The target is a thiamine-binding protein domain-containing protein from Streptomyces.

Target sequence: MTGQSRRVYEIHVHVPVGKDAQELQEVISLILCPVPDHAPPCPVPWATAAVGTQINVGLYATEEEANRLLVEIATVAKGANVTLHHDVDPADYQELIRQYEIEAGPR

Starting nanobody, numbered sequentially along the chain: QLQLVESGGGLVQAGGSLRLSCTASGSVSQMGWFRQGPGKEREFVASISGSGSITYYVDSVKGRFTISRDNAKNTLYLQMNSLKSEDTAVYYCAAVYTENNRSTIHWGKGTRVTVSS

Predicted complex (target, then binder):
């Protein structure tokens, strides 16, 4: 793709001791889809899951979109260690890819 | 490892201008400016893509602040015009650094901007 190729990324948010993981997950969901009730379509296909003390955020995004979301999530996730992972197996997120293919391109 | 060093802060009267700089000790992708006012949480101000082609601004600074970068110097700039007292804050540089297929955010120590009325 011409500099806007999409890939699957994962953002890992390591929730600090004493912080509410569910509350943070909801705040993150608002960042990912800033509309009421997080209803589709969202700007970037996304999914979240809590895994122990970590929130995993799957994305089908351009590198620039992924970097922007990394910064935004880190800003609201005070005290949390936040990392963006580039070596994600696309098979883990096939539904995000299909979601994007249904509604591709800007308006 | 990666170091971000801000400069250019100071005392300025309302309506005045300042230019902030942030130099990274190595190559970074997206960069941005954040600020923390007295008694407030750190807030986003502006960001710029690695190539410099895409910028974002918080609504309260649009038309007054301009973010730019010089990748040959690993330096980020924030031109602040028409400054208001509510712009008083410590301004922090942030940059996305990627190594071993992982990206993390690095923060500078900040530079203080005081806008007097």
């Amino acid at each position: 793709m011409t500099g806007q190729s999409r890939r699957v990324y994962e953002i890992h948010v390591h929730v600090p001791v004493g912080k509410d993981a569910q509350e943070l997950q909801e705040v993150i969901s608002l960042i990912l889809c800033p509309v009421p009730d997080h209803a589709p379509p969202c700007p970037v296909p996304w999914a979240t899951a809590a895994v122990g003390t970590q929130i995993n955020v799957g994305l089908y995004a351009t590198e620039e979109e992924a970097n922007r979301l990394l910064v935004e999530i880190a800003t609201v996730a005070k005290g949390a260690n936040v990392t963006l992972h580039h070596d994600v197996d696309p098979a883990d997120y096939q539904e995000l890819i299909r979601q994007y293919e249904i509604e591709a391109g800007p308006r | 490892q990666l170091q971000l060093v801000e400069s250019g802060g100071g005392l300025v009267q309302a309506g005045g201008s300042l230019r902030l700089s942030c130099t990274a000790s190595g190559s970074v992708s997206q960069m941005g400016w954040f600020r923390q006012g007295p008694g407030k949480e750190r807030e986003f101000v502006a960001s710029i893509s690695g190539s410099g082609s895409i910028t974002y601004y918080v609504d309260s600074v649009k038309g007054r602040f301009t973010i730019s970068r010089d990748n040959a110097k690993n330096t980020l700039y924030l031109q602040m015009n028409s400054l208001k007292s509510e712009d008083t804050a410590v301004y922090y540089c942030a940059a996305v650094y990627t190594e071993n297929n992982r990206s993390t955010i690095h923060w500078g120590k900040g530079t203080r901007v005081t806008v007097s009325s």

All structures and binding outcomes here are computational predictions, not laboratory measurements.

The first round makes S47E in the binder, at a serine with no consistent target contact. The change is predicted to be advantageous and is carried forward as the running best. E47 rests against target R68, and binder I105 gains contact with target A74. Attraction to the arginine probably outweighs repulsion from nearby target E72.

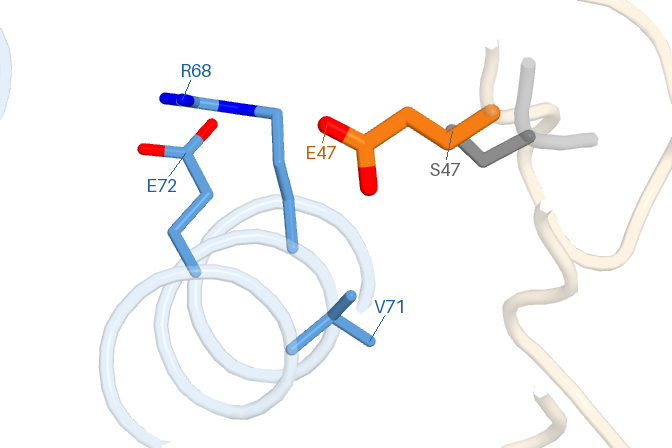
S47E beside target R68, V71 and E72, with the old side chain gray, the new one orange and target residues blue. In every panel, a dashed line is a polar contact in that particular model; only those that persist from model to model count as bonds in the text.

Round two tries R102N, replacing an arginine that lies against target H85. Predicted binding is greatly reduced, and R102 stays. The binder can no longer be placed reliably, so there are no new contacts to read. One possibility is that asparagine, a poor strand former, unsettles the binder segment that pairs with the target's backbone here.

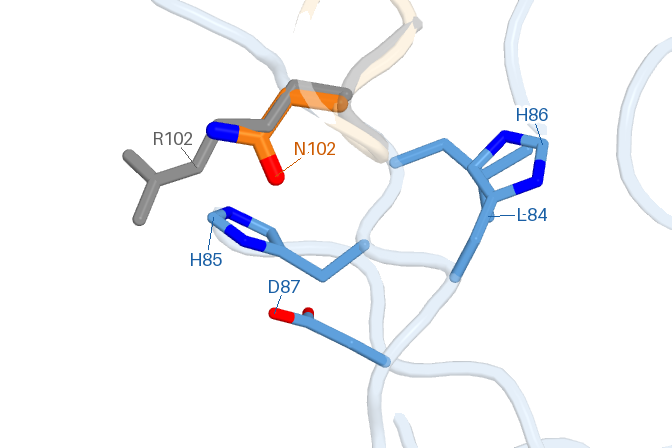
R102N with target L84, H85, H86 and D87.

Next comes E47Y, at the glutamate that touches target R68 and sits near target E72. The modelled interface deteriorates sharply, so the glutamate is retained. No dependable binding arrangement emerges. Tyrosine removes the negative charge and adds a bulky ring, either of which could be costly beside this target helix.

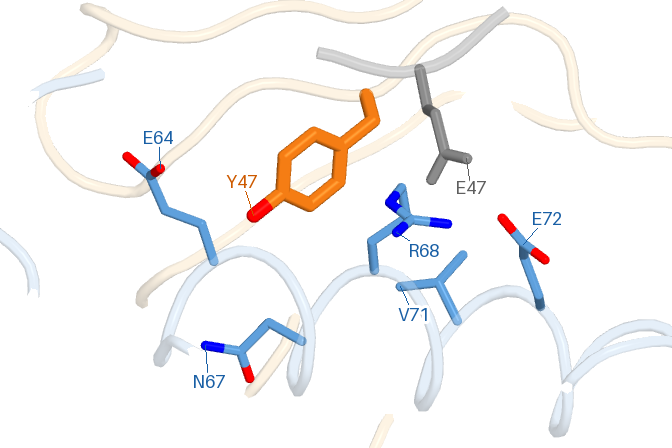
E47Y with target E64, N67, R68, V71 and E72.

In round four, S103T adds a methyl group to a serine that lies against target L84, pairs with it through a backbone hydrogen bond, and also hydrogen-bonds to target H86. This is predicted to be damaging and is dropped. T103 keeps those interactions and reaches target L70, but binder V96 shifts from that leucine to target N67, and binder E47 loses target R68. The extra branch may crowd the site and nudge the binder aside.

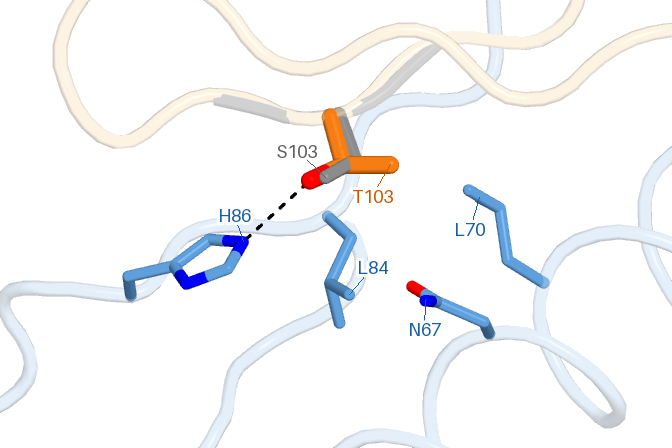
S103T among target N67, L70, L84 and H86.

Q30G, in round five, removes a side chain that leans on target N67. Predicted binding is reduced, and the running best keeps Q30. The glycine only grazes N67, while binder V96 again trades target L70 for N67. Lost packing and a looser backbone are both plausible causes.

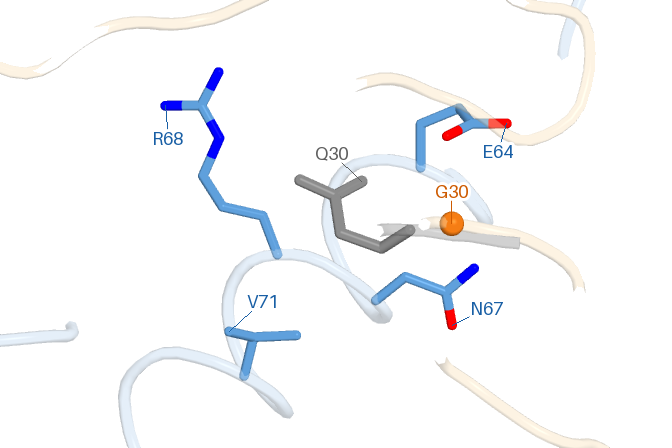
Q30G facing target E64, N67, R68 and V71.

Round six makes I105L, where the isoleucine contacts L70, V71 and A74 on the target helix. The modelled interface improves greatly, and the running best now carries S47E+I105L. L105 keeps target V71 and A74 but gives up L70, and binder E47 eases away from target R68. The contacts alone do not explain the gain. Leucine branches farther from the backbone and may simply fit this hydrophobic patch with less strain.

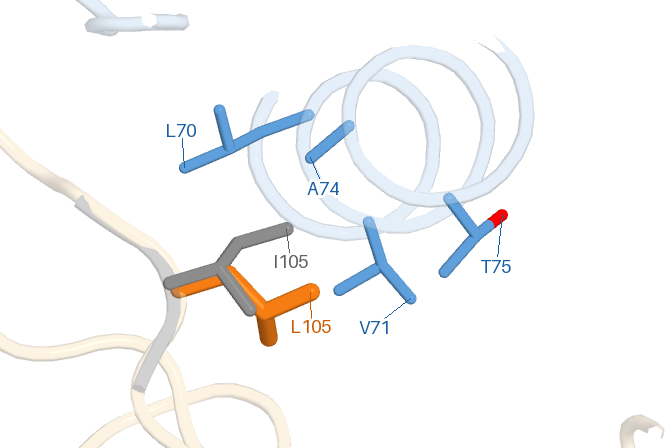
I105L against target L70, V71, A74 and T75.

Round seven combines S29G+Q30G+N101G. In the running best, S29 hydrogen-bonds to target N67, Q30 now touches target V71, and N101 contacts target D87 while pairing backbones with target H86. The combination is predicted to be strongly deleterious and is set aside. The binder's position becomes uncertain. The glycines may leave its loops too mobile, though this round cannot apportion the blame.

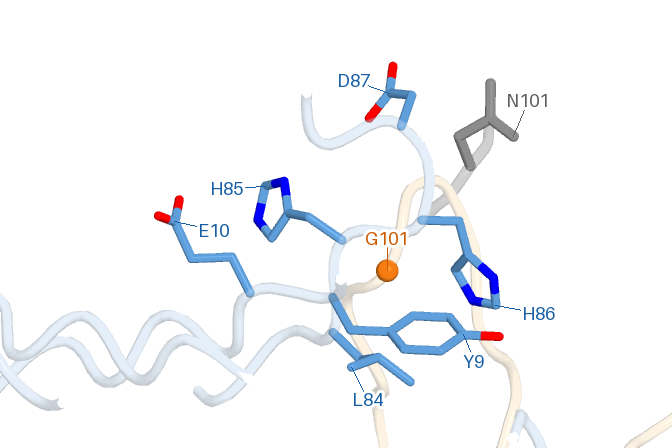
N101G, with the variant overlaid on the earlier design's pose, near target H85, H86 and D87.

With E47V, round eight replaces a glutamate that by now only brushes target R68 and V71. Predicted binding is severely reduced, so E47 remains. The variant finds no convincing placement, and such light contacts hardly account for the loss. Since tyrosine also fares badly, the position seems to prefer a polar, ideally acidic, side chain.

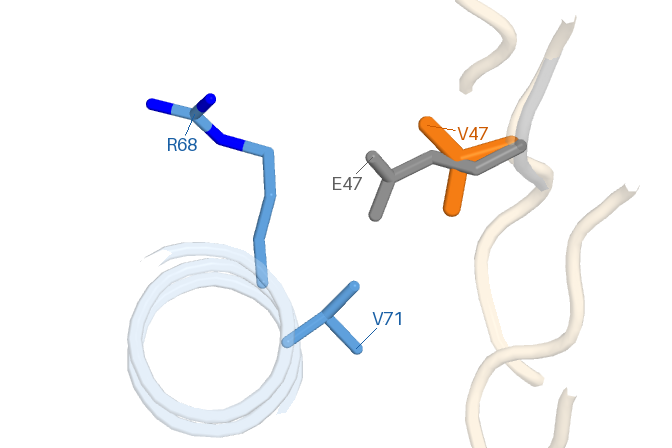
E47V overlaid on the earlier design's pose, with target R68 and V71.

Round nine takes S29G alone, removing the serine hydrogen-bonded to target N67. It is predicted to be highly damaging and is not kept. G29 has no lasting contact with the target, although binder N101 gains packing against target H86. The hydrogen bond, or serine's restraint on the loop, appears important, and its loss could explain much of round seven.

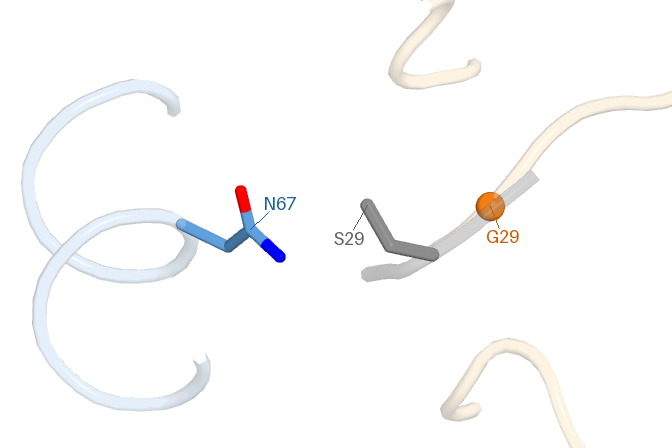
S29G beside target N67.

In round ten, V96S+R102Q+T104Y alters residues that touch target L70, H85 and T83, respectively. The modelled interface deteriorates badly, and the running best stands. The complex is too uncertain to interpret in detail. Losing valine's hydrophobic contact or accommodating a large tyrosine could each hurt, but none of these changes is tested alone.

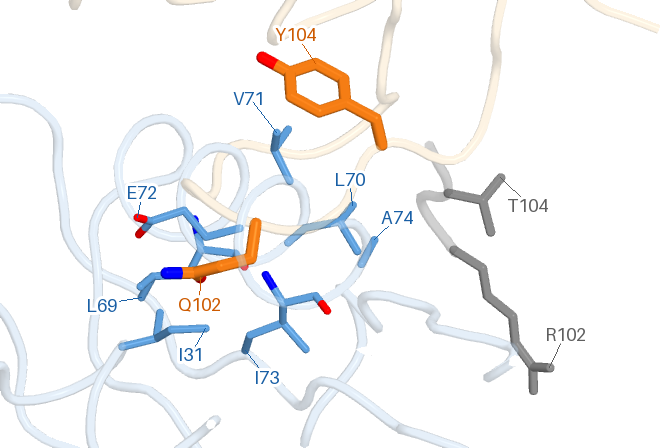
R102Q+T104Y overlaid on the earlier design's pose, with target residues including L70, V71 and A74.

Round eleven tests S103N at the serine that bonds to target L84 and H86. The change is predicted to be strongly deleterious and is discarded. N103 preserves those bonds, adds one to target N67 and presses against H86, so the contacts offer no obvious explanation. As with threonine, the larger side chain may be awkward to house between the target's helix and strand.

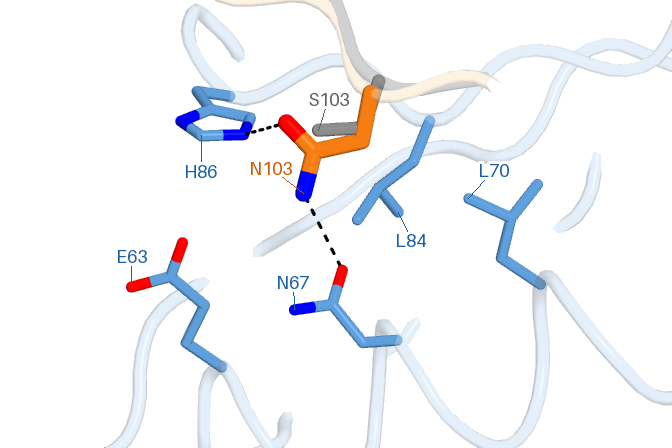
S103N among target E63, N67, L70, L84 and H86.

S51R follows in round twelve, at a serine in only marginal contact with target E64. Predicted binding is reduced, leaving S51 in place. Despite its complementary charge, R51 forms no stable contact with E64 or any other target residue. The cause is unclear, though the arginine may add bulk without earning anything back.

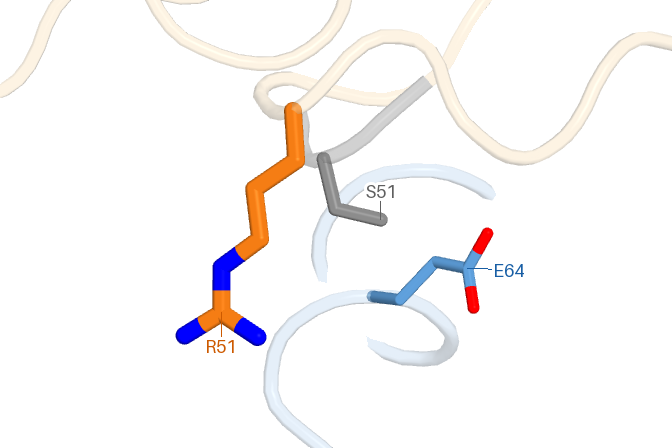
S51R near target E64.

Round thirteen makes S103D, again at the serine held by target L84 and H86. This is predicted to be very damaging, and the serine stays. No trustworthy binding geometry results. Aspartate probably shares asparagine's size problem and adds the cost of placing a charge near the target's leucines.

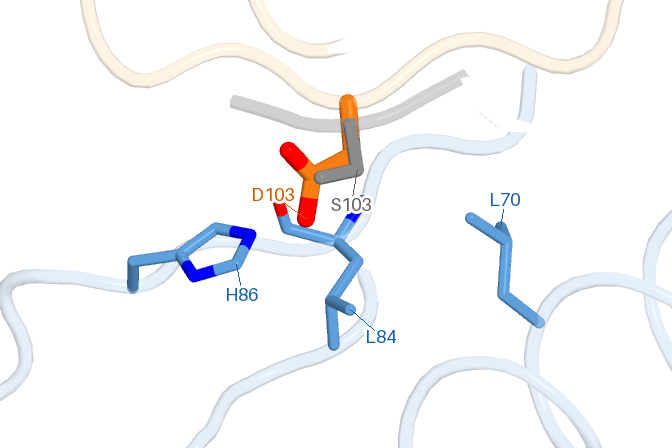
S103D overlaid on the earlier design's pose, with target L70, L84 and H86.

Round fourteen brings together T98S+R102T+S103L. T98 lightly touches target H86, R102 rests on target H85, and S103 bonds to target L84 and H86. Predicted binding is far below that of the running best, and none of the changes is kept. The binder's placement is unresolved. Leucine is a reasonable suspect, given the other results at position 103, but its effect is not isolated.

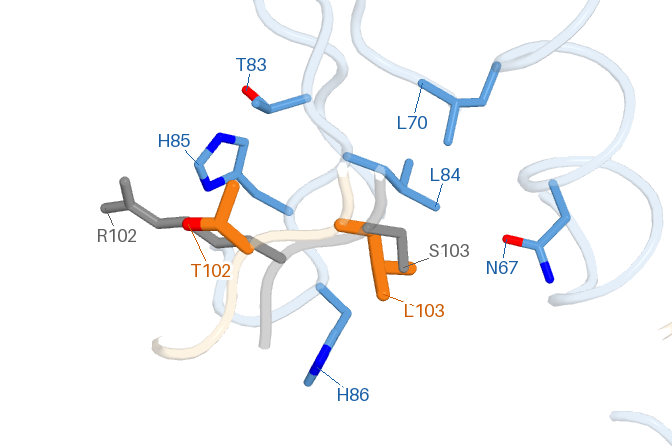
R102T+S103L with target N67, L70, T83, L84, H85 and H86.

In round fifteen, N101G is made by itself, at the asparagine that contacts target D87 and pairs with the backbone of target H86. The modelled interface deteriorates, so N101 is retained. Glycine preserves the backbone hydrogen bond but loses D87, suggesting that the side chain contributes through packing or by steadying the loop.

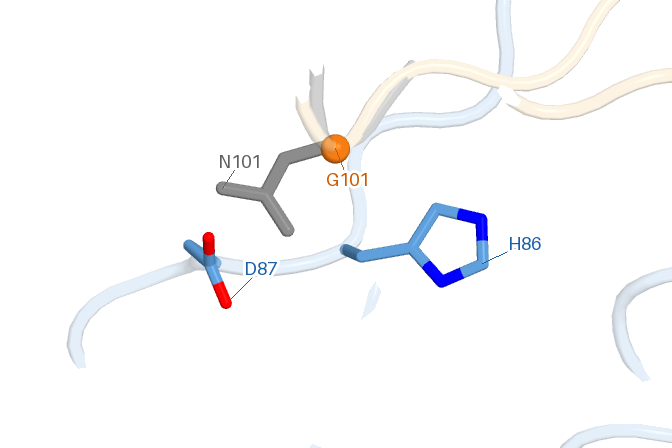
N101G beside target H86 and D87.

Round sixteen applies I54N+R102V+T104S. Beforehand, I54 just skims target E64, R102 lies on target H85, and T104 sits against target T83. The combination is predicted to be beneficial and becomes the running best. N54 packs against target E64 and hydrogen-bonds to it, V102 spans target T83 and H85, and S104 only grazes target L70, V82 and T83. Binder N101 also gains packing on target H86. A polar partner for the glutamate and a strand-favoring valine could both help, but no single change can be credited.

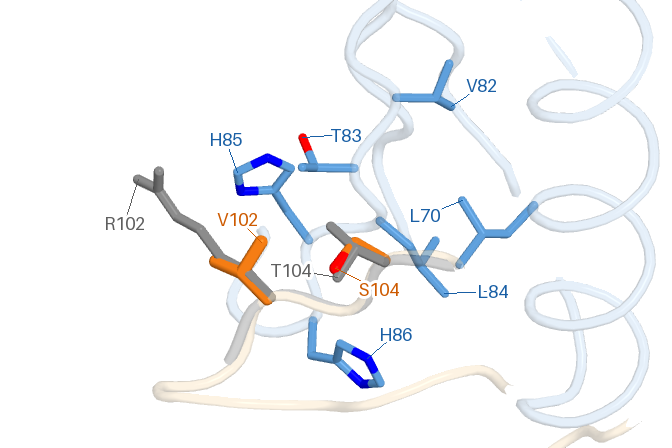
R102V+T104S with target L70, V82, T83, L84, H85 and H86.

The best design overall carries S47E+I54N+R102V+T104S+I105L. Its interface is modelled with confidence, and its predicted binding is greatly improved over the start.

Final sequence: QLQLVESGGGLVQAGGSLRLSCTASGSVSQMGWFRQGPGKEREFVAEISGSGSNTYYVDSVKGRFTISRDNAKNTLYLQMNSLKSEDTAVYYCAAVYTENNVSSLHWGKGTRVTVSS

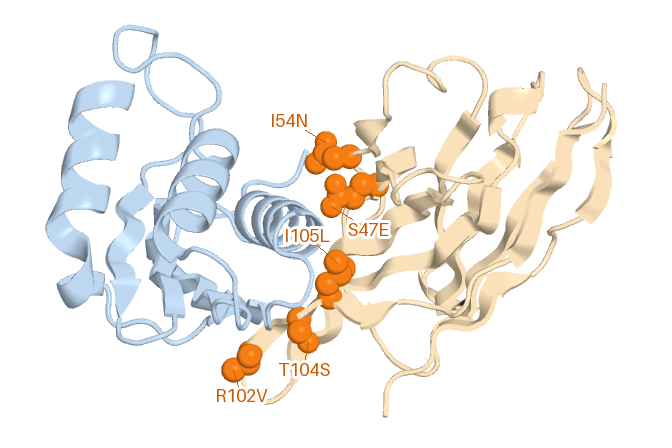
The whole final complex, with the target pale blue, the binder pale orange and side chains that differ from the start as orange spheres.

The predictions favor a binder that covers the target's helix while pairing with the neighboring strand. The helix's hydrophobic face takes nonpolar side chains: binder V96 on target L70, F34 on target V71 and T75, W107 on target T75, and above all leucine rather than isoleucine at 105, on target V71 and A74. Polar residues suit the rim, with binder S29 and Q30 near target N67, E47 near target R68 and V71, N54 and Y56 hydrogen-bonding to target E64, and E41 forming a salt bridge with target K78. Of these, F34, E41, Y56 and W107 are never varied, so their roles rest on modelled contacts alone.

Along the strand and the loop that follows it, the predictions favor backbone hydrogen bonds from binder S103 to target L84 and from binder N101 to target H86. Position 103 does best with a small serine, and 102 accepts arginine or, with its accompanying changes, valine. They disfavor larger residues at 103, asparagine at 102, tyrosine or valine at 47, arginine at 51, and glycine at 29, 30 or 101.